# Nanobody Recognition of a CYTH Domain: Notes on One Interface

The target is a CYTH domain-containing protein from the DPANN group of archaea; the binder is a nanobody. Structures and binding effects alike come from computation, not from experiment, so every effect below is a prediction.

Target: MKEVEIKALLTEERYRYLKTLLPHKFRKVYEDNITTVKFRPHDVRVRYSDRVREVVLKDVDPTKVSRNELTIRLNTVDDCHKMIALLESVGLQQHPSWTTERADFVCEKDCHEYTLSLQHIPNFAYLLEAEIMTDEPHKHIPNLKKILSNLGCEPLDADQFKARINEYIAKYGR

Starting binder: QVQLVESGGGLVQAGGSLRLSCAASGSTSSIRRRGWYRQAPGKQRELVAAIYALGTIIYADSVKGRFTLSRDNAKNTVYLQMNSLKPEDTAVYYCNVKAFGYYWGQGTQVTVSS

Co-folded model of the target and the binder:
Amino acid sequence: MKEVEIKALLTEERYRYLKTLLPHKFRKVYEDNITTVKFRPHDVRVRYSDRVREVVLKDVDPTKVSRNELTIRLNTVDDCHKMIALLESVGLQQHPSWTTERADFVCEKDCHEYTLSLQHIPNFAYLLEAEIMTDEPHKHIPNLKKILSNLGCEPLDADQFKARINEYIAKYGR
Amino acid sequence: QVQLVESGGGLVQAGGSLRLSCAASGSTSSIRRRGWYRQAPGKQRELVAAIYALGTIIYADSVKGRFTLSRDNAKNTVYLQMNSLKPEDTAVYYCNVKAFGYYWGQGTQVTVSS
């Protein structure tokens, strides 16, 4: 059983409209504003929000088919800031941090549980994702696309999404 | 990573009850959804019940009113109370967690005899 997802890039106007609309159409099931600080050369991340406070090593060897993830929970946001300082002190270099403002909603269609995720990453992108866990990915891709298009969003596949996010970054990034 | 330990499966007569438990350990602070799926022989794995971080619970139509999902956040554990069991509830029951990825338990057999 695998996660199948379709994404759409949004304008700010569409995002703000959906932020108002989705809670009236669907049940909100998750909400968070997660700050991520990523380091190099090792993919170490410190993540924090009201719900999440952790340090994660994501990628011991990115060339392997299976990649390990080591996570340590931290108690407070202040502990996360101390961890960031510790990692810098031992020689890791910080990428610019980002925040993901996220709300998830359940959408039931044709006796299936679909999840919508409305996301805002300041200075980069506004996103809507539709997803489902299934053994039958081909059966659900049309429904995922239909859910997005019924919300006035242009559904994209993974390659189209990558191309569109790169174009979006070129327009709004520095 | 999240590790999942399931317990509580077994053999029960129709009309009986069982309680499944799933304890989570590891990176549990990022868990957004916890639940149960089941797979009968020759069938695809199907959702039974799920609880989301904000407390919303979803049930499959076939188990509504008979099964109750609950959680104990202090123990990082979810429970599936299965009442009024029917032979068609016979399956391997899998604990599932959504965080930044999906994690599965090993499965526990539930067998309901007529």
């Amino acid at each position: 059983m695998k996660e199948v997802e379709i994404k759409a890039l949004l304008t700010e106007e569409r995002y703000r409209y959906l932020k108002t609309l989705l809670p009236h159409k669907f049940r909100k099931v998750y909400e968070d504003n997660i700050t991520t600080v990523k380091f190099r050369p090792h993919d170490v991340r410190v993540r924090y929000s009201d719900r999440v406070r952790e340090v994660v090593l994501k990628d011991v060897d990115p060339t392997k088919v299976s990649r390990n993830e080591l996570t340590i929970r931290l108690n407070t946001v202040d502990d996360c800031h101390k961890m960031i300082a510790l990692l810098e002190s031992v020689g890791l270099q910080q990428h610019p941090s980002w925040t993901t403002e996220r709300a998830d909603f359940v959408c039931e269609k044709d006796c299936h549980e679909y999840t919508l995720s409305l996301q805002h990453i300041p200075n980069f992108a506004y996103l809507l994702e539709a997803e489902i866990m299934t053994d039958e990915p081909h059966k659900h891709i049309p429904n995922l696309k239909k859910i997005l298009s019924n919300l006035g969003c242009e559904p994209l596949d993974a390659d189209q999404f990558k191309a569109r996010i790169n174009e979006y970054i070129a327009k709004y990034g520095r | 990573q999240v590790q999942l330990v399931e317990s509580g499966g077994g053999l029960v007569q129709a009309g009986g009850s069982l309680r499944l438990s799933c304890a989570a350990s590891g990176s549990t602070s990022s868990i957004r959804r916890r639940g149960w799926y089941r797979q009968a022989p020759g069938k695809q794995r199907e959702l039974v019940a799920a609880i989301y971080a904000l407390g919303t619970i979803i049930y499959a139509d076939s188990v509504k009113g008979r099964f109750t999902l609950s959680r104990d956040n202090a123990k990082n554990t979810v429970y599936l109370q299965m009442n009024s069991l029917k032979p068609e509830d016979t399956a391997v029951y899998y604990c599932n967690v959504k965080a930044f990825g999906y994690y599965w338990g090993q499965g526990t057999q539930v067998t309901v005899s007529s």

Residues are numbered sequentially along each chain, not by an antibody scheme.

## The site

The target offers mainly β-strand residues, with loops at the edges. Its surface is strongly charged: acidic E3, D104, E108, E113 and E131 lie among basic R51, R53, R73 and R102, with smaller hydrophobic spots at V29, V106 and M133.

In the starting binder, CDR2 covers the V29 strand through Y52, L54 and T56. In CDR3, K98 forms a salt bridge with target E131, and Y102 packs on E3 and M133. CDR1 reaches the basic side, and framework residues Y37, R45 and W104 rest on M1. This binder is the first reference.

## 1. L54Y/T56K/F100R

In the reference, L54 packs on target K28, V29 and Y30 and shares a backbone hydrogen bond with V29. T56 packs on R27 and V29, and F100 on R47.

L54Y/T56K/F100R is expected to weaken binding, so the reference stays. The mutant has no reliably modelled placement, hence no new contacts to read. K56 and R100 probably bring positive charge towards arginines, but the three effects cannot be separated.

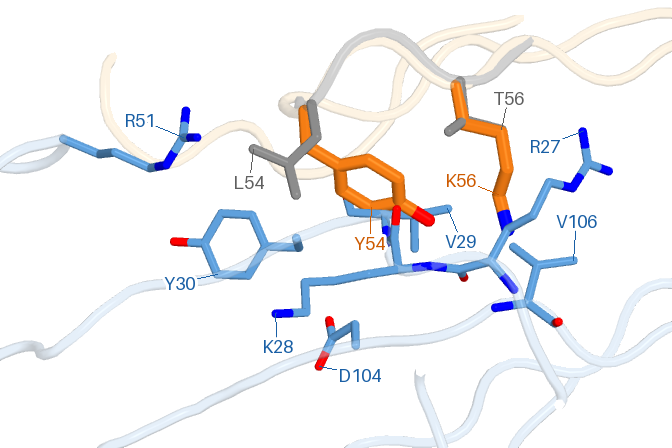
L54Y and T56K near target R27, K28, V29 and Y30, laid onto the earlier pose, with old side chains gray, new ones orange and target residues blue. In every panel, a dashed line is a polar contact in that particular model; the description keeps to bonds found in a majority of the models.

## 2. L54M/K98R

L54 is again the residue on K28, V29 and Y30. K98 forms a salt bridge with E131 while lying close to R102, a like charge.

Provided L54M/K98R is present, the binder's hold on the target is predicted to loosen. The reference is kept. The model does not settle on a pose, and the contacts offer no clear reason: methionine is still hydrophobic and arginine still positive.

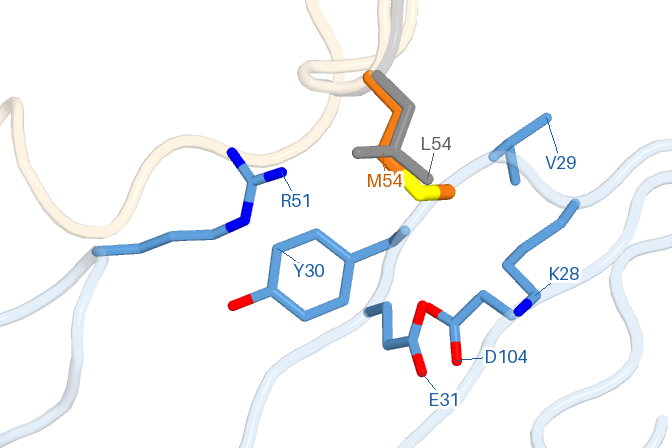
L54M, laid onto the earlier pose, beside target K28, V29 and Y30.

## 3. R32W/F100Y

R32 packs on target Y30 but sits near R102, another positive charge. F100 packs on R47.

Grafting R32W/F100Y onto the reference is predicted to loosen its grip on the target, and the reference carries on unchanged. Tryptophan removes the like charge, yet that is not enough to rescue this pair. With the mutant's placement uncertain, the contacts do not say why.

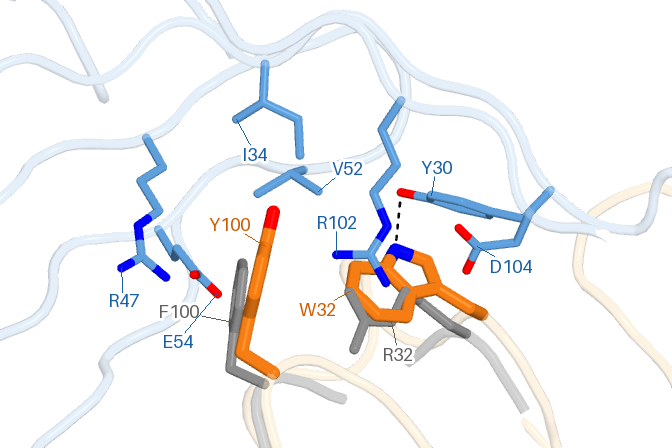
R32W and F100Y, with target Y30, R47, R102 and D104 among the residues drawn.

## 4. S29E

S29, in CDR1, packs on target R73.

S29E is expected to weaken binding, leaving the reference in place. On charge alone, a glutamate near R73 looks attractive, so this result is not explained by the contacts. The modelled interface is too uncertain to show where E29 goes.

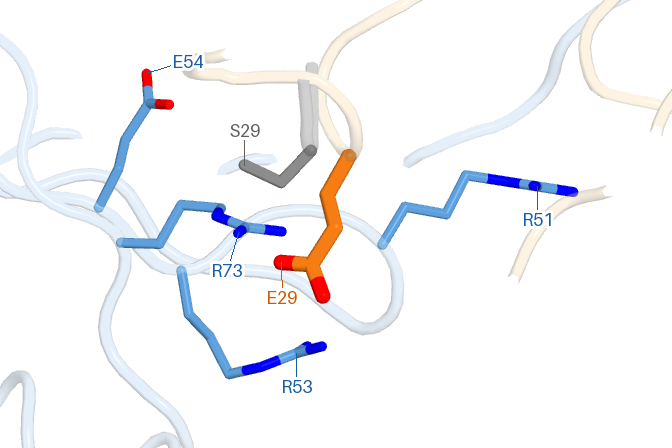
S29E, laid onto the earlier pose, near target R51, R53, E54 and R73.

## 5. L54V/K98R/F100Y

All three positions are familiar: L54 on the V29 strand, K98 bridging to E131, and F100 on R47.

Provided L54V/K98R/F100Y is present, the binder's hold is predicted to loosen, and the reference remains. No dependable contacts emerge for the mutant. Valine is smaller than leucine and may fill the space over V29 less well, though the other two replacements could equally be responsible.

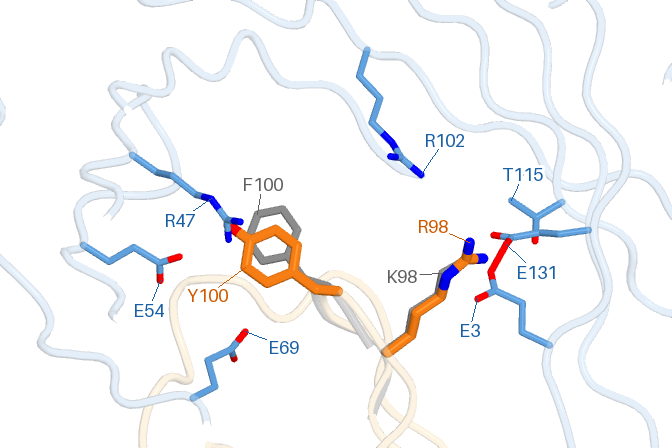
K98R and F100Y, laid onto the earlier pose, with target E3, R47, R102 and E131 among the residues drawn.

## 6. I58T

I58, in CDR2, makes only marginal contact with target V106, E108 and E113.

Grafting I58T onto the reference is predicted to improve its grip on the target by a large margin. This mutant becomes the new reference. T58 packs on E113 and hydrogen-bonds to it, probably because a polar side chain suits a glutamate better than isoleucine does. Elsewhere, S29 gains a hydrogen bond to the backbone of R53 and Q1 one to T71, while R33 loses its salt bridge with E113.

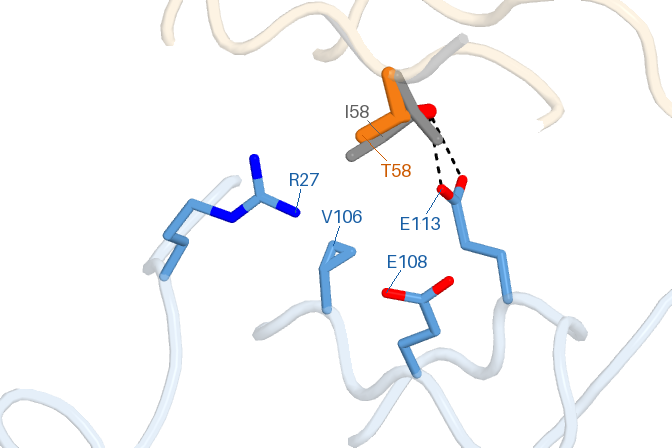
I58T beside target R27, V106, E108 and E113.

## 7. S29L/I57E/Y102W

S29 now packs on target R73 and hydrogen-bonds to the backbone of R53. I57 has no steady contact, and Y102 packs on M133.

S29L/I57E/Y102W is expected to weaken binding severely, so the reference is retained. L29 keeps R73 but loses the bond to R53, as a side chain with no polar group must. W102 gains packing and a hydrogen bond at E3, E57 makes a backbone hydrogen bond to R27, and R33 regains its salt bridge with E113. Those gains do not save the mutant, and no single replacement can be blamed.

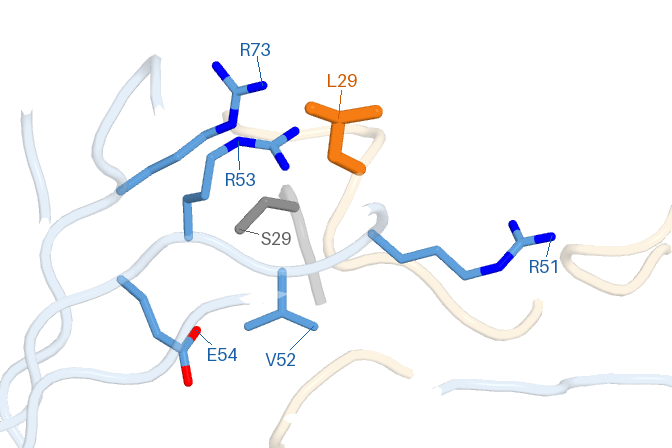
S29L near target R51, R53, E54 and R73.

## 8. S29T/R32Y

S29 has the contacts just described. R32 packs on target Y30 and R102, with its like charge still close to the latter.

Provided S29T/R32Y is present, the binder's hold is predicted to tighten, and this mutant becomes the reference. Y32 packs on Y30 and D104 and hydrogen-bonds to D104; T29 only grazes R73. Tyrosine probably helps by removing the charge conflict while supplying a hydroxyl near D104, which tryptophan lacks. T56 also gains a hydrogen bond to the backbone of K28. The two replacements came together, so the credit remains shared.

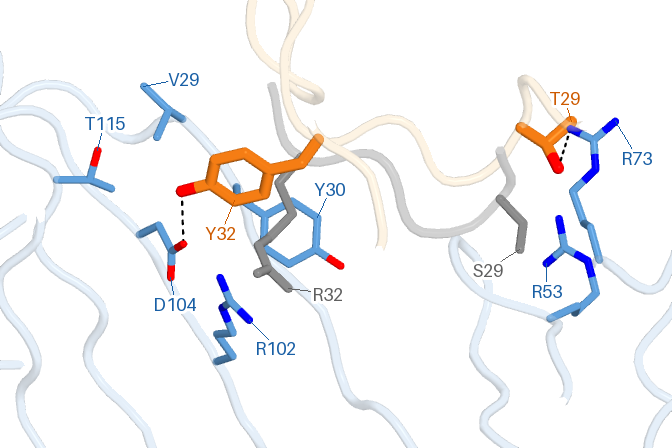
S29T and R32Y, with target Y30, R73, R102 and D104 among the residues drawn.

## 9. T56N/Y102F

T56 packs on target R27 and V29 and hydrogen-bonds to the backbone of K28. Y102 packs on E3 and M133 and hydrogen-bonds to E3.

Grafting T56N/Y102F onto the reference is predicted to loosen its grip greatly; the reference is not replaced. The mutant's pose is unresolved. Phenylalanine has no hydroxyl with which to keep the bond to E3, a plausible cost, but N56 may contribute too.

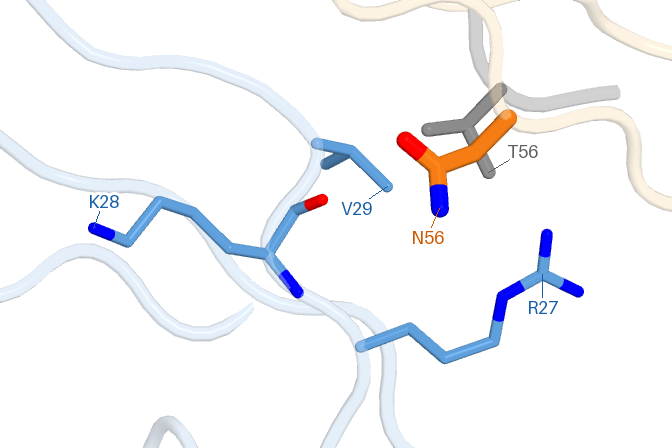
T56N beside target R27, K28 and V29.

## 10. T29Y

T29 lightly touches target R73.

T29Y is expected to leave binding about as it is, so the reference keeps T29. Y29 packs more fully on R73. The added contact evidently brings little here, perhaps because it replaces nothing important and makes no new hydrogen bond.

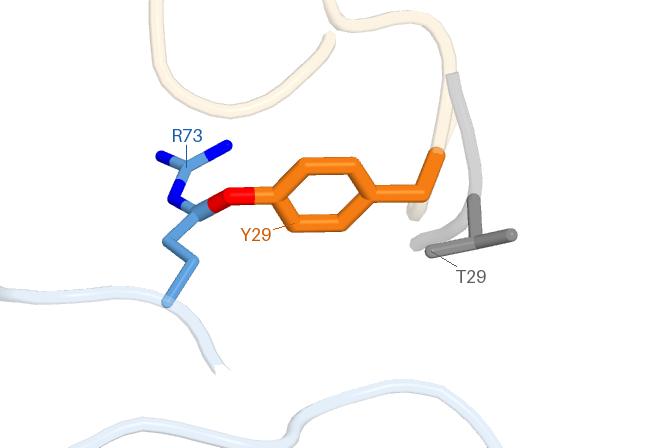
T29Y beside target R73.

## 11. Y52S

Y52 packs on target V29, V106 and E113 and hydrogen-bonds to E113.

Provided Y52S is present, the binder's hold is predicted to loosen dramatically, and the reference stands. No trustworthy pose remains. Serine is polar but small, so the likely loss is the broad aromatic packing. Since this is a single replacement, the effect belongs to position 52 alone.

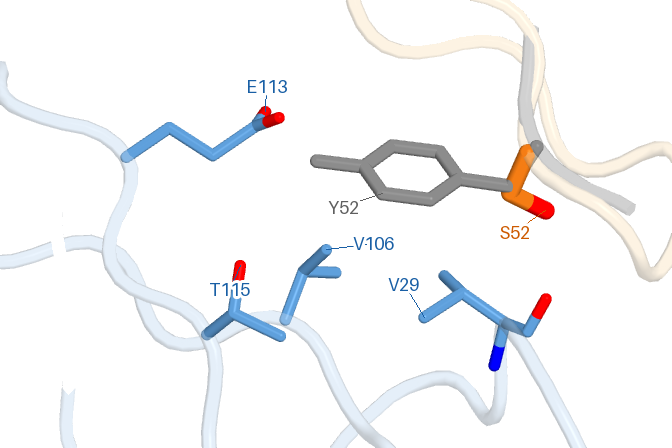
Y52S, laid onto the earlier pose, near target V29, V106, E113 and T115.

## 12. R33G

R33, in CDR1, has only a slight contact with target M133 in this reference.

Grafting R33G onto the reference is predicted to loosen its grip severely, so R33 is kept. So large a loss is not explained by so small a contact, and the mutant's uncertain placement gives no further clue.

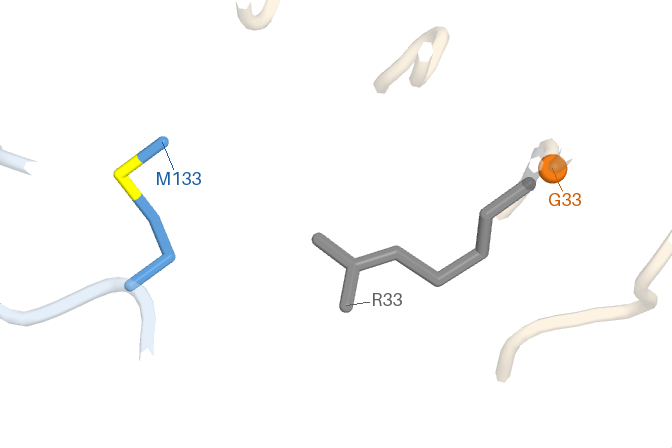
R33G, laid onto the earlier pose, near target M133.

## 13. S27G/T58S

S27 barely reaches target R73. T58 packs on V106 and E113 and hydrogen-bonds to E113.

S27G/T58S is expected to weaken binding, and the reference is unchanged. S58 hydrogen-bonds to R27 and E113 but no longer packs on V106, perhaps because serine lacks threonine's methyl group. G27 makes a backbone hydrogen bond to R73, while S30 loses its bond to the backbone of R51. The two replacements cannot be told apart.

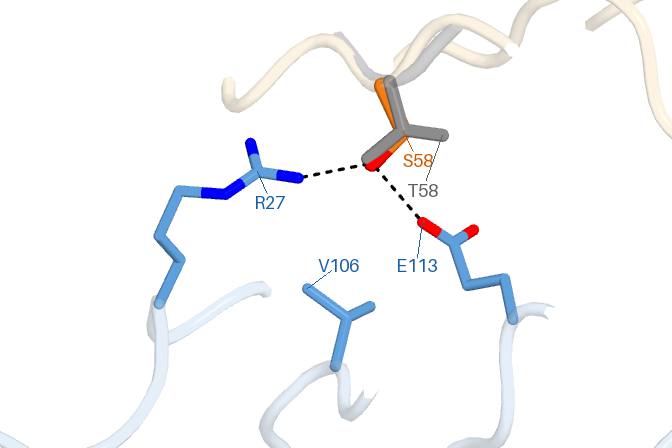
T58S beside target R27, V106 and E113.

## 14. S30I/Y32M/Y52K

S30 hydrogen-bonds to the backbone of target R51. Y32 packs on Y30 and D104 and bonds to D104, and Y52 covers V29, V106 and E113.

Provided S30I/Y32M/Y52K is present, the binder's hold is predicted to loosen greatly. The reference survives. With no settled pose, new contacts are unknown, but two aromatic residues are gone together, which probably costs packing.

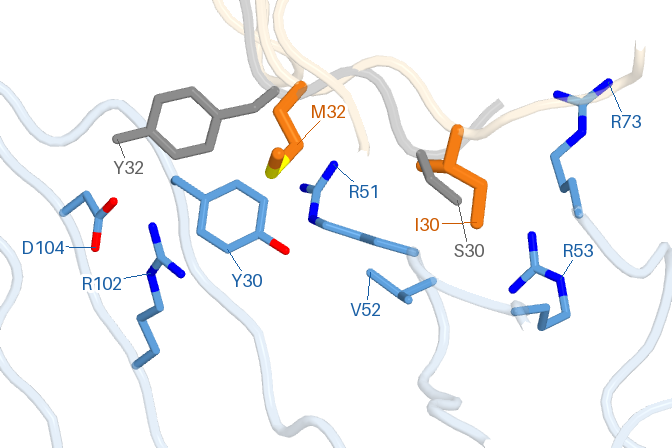
S30I and Y32M, laid onto the earlier pose, with target Y30, R51, R102 and D104 among the residues drawn.

## 15. T29Y/R34M/Y102H

T29 still only brushes target R73, and R34 has no steady contact. Y102 packs on E3 and M133 and hydrogen-bonds to E3.

Grafting T29Y/R34M/Y102H onto the reference is predicted to improve its grip, and this mutant becomes the reference. Y29 now packs on R51 and R53 and hydrogen-bonds to the backbone of L74. H102 keeps the contacts of Y102, and M34 touches nothing steadily. The new Y29 contacts are a likely contributor, but T29Y alone was predicted neutral, so the gain belongs to the combination.

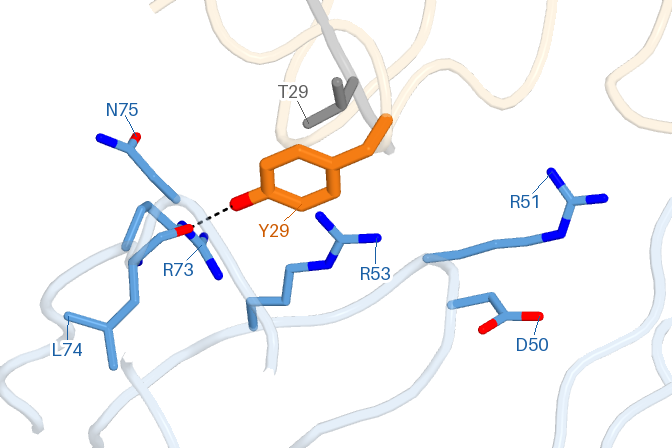
T29Y, with target R51, R53, R73 and L74 among the residues drawn.

## 16. S30D/Y52M/L54W

S30 just touches target R51. Y52 packs on V29, V106, E113 and T115 and bonds to E113; L54 covers K28, V29 and Y30.

S30D/Y52M/L54W is expected to weaken binding drastically, so the reference holds its place. The interface is not confidently modelled. Methionine cannot replace tyrosine's hydrogen bond to E113, a probable part of the loss, though W54 and D30 are not excluded.

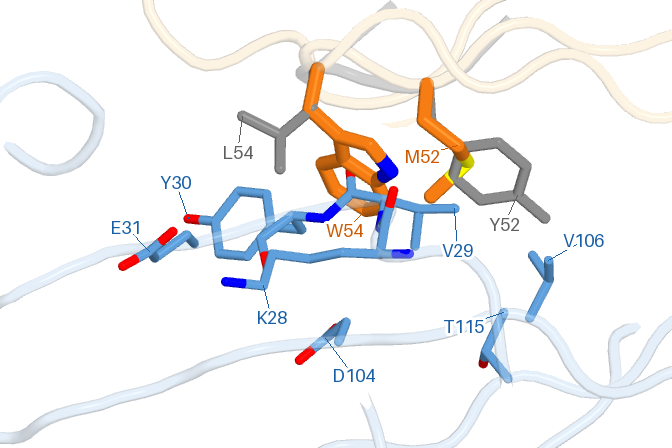
Y52M and L54W, laid onto the earlier pose, with target V29, Y30, V106 and T115 among the residues drawn.

## 17. Y29F/M34R/H102Y

Y29 packs on target R51 and R53 and bonds to the backbone of L74. M34 is without steady contact, and H102 packs on E3 and M133 and bonds to E3.

Provided Y29F/M34R/H102Y is present, the binder's hold is predicted to loosen; the reference is retained. F29 shifts to R73 and, without a hydroxyl, loses the bond to L74. Y102 keeps the contacts of H102, R34 makes none, and Y52 loses its packing on T115. The loss of the L74 bond is a reasonable partial explanation.

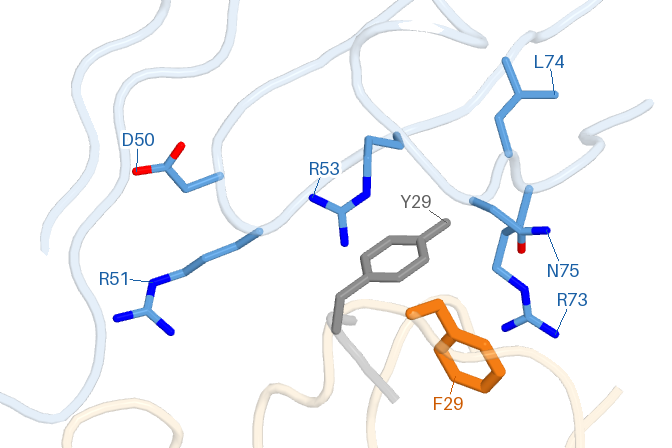
Y29F, with target R51, R53, R73 and L74 among the residues drawn.

## The best design

The best design is the mutant from section 15, which carries S29Y, R32Y, R34M, I58T and Y102H relative to the starting binder. Its predicted binding is far better than the start's.

Final binder: QVQLVESGGGLVQAGGSLRLSCAASGSTYSIYRMGWYRQAPGKQRELVAAIYALGTITYADSVKGRFTLSRDNAKNTVYLQMNSLKPEDTAVYYCNVKAFGHYWGQGTQVTVSS

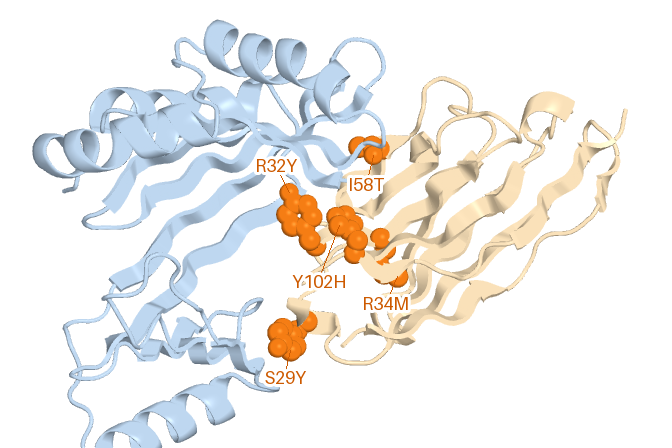
The whole final complex, with the target pale blue, the binder pale orange and the side chains that differ from the start shown as orange spheres.

## What this target wants from a binder

The predictions favor a CDR2 that lies along the V29 strand and reaches E113. Position 52 wants tyrosine: serine alone is heavily penalized, and lysine and methionine fail in company. Position 58 wants a small polar residue, with threonine the best supported; isoleucine is clearly poorer. Leucine at 54 and threonine at 56 are worth keeping, although their replacements were never tested alone.

In CDR1, tyrosine at 32 suits Y30 and D104, while arginine there faces R102. Tyrosine at 29 can reach the R51, R53 and L74 region, but its benefit appears only in combination. R33 should stay, for reasons the contacts do not reveal.

In CDR3, position 102 favors a side chain that can both pack on M133 and hydrogen-bond to E3. Histidine and tyrosine both do so, and the choice between them is unresolved. K98 suits the acidic pair E3 and E131, and F100 is best left alone; the evidence for both comes only from grouped replacements.

Avoid trimming the aromatic at 52, placing a greasy side chain against E113, or adding positive charge beside the target's arginines. Above all, do not count contacts alone: some mutants gain them and are still predicted to bind worse.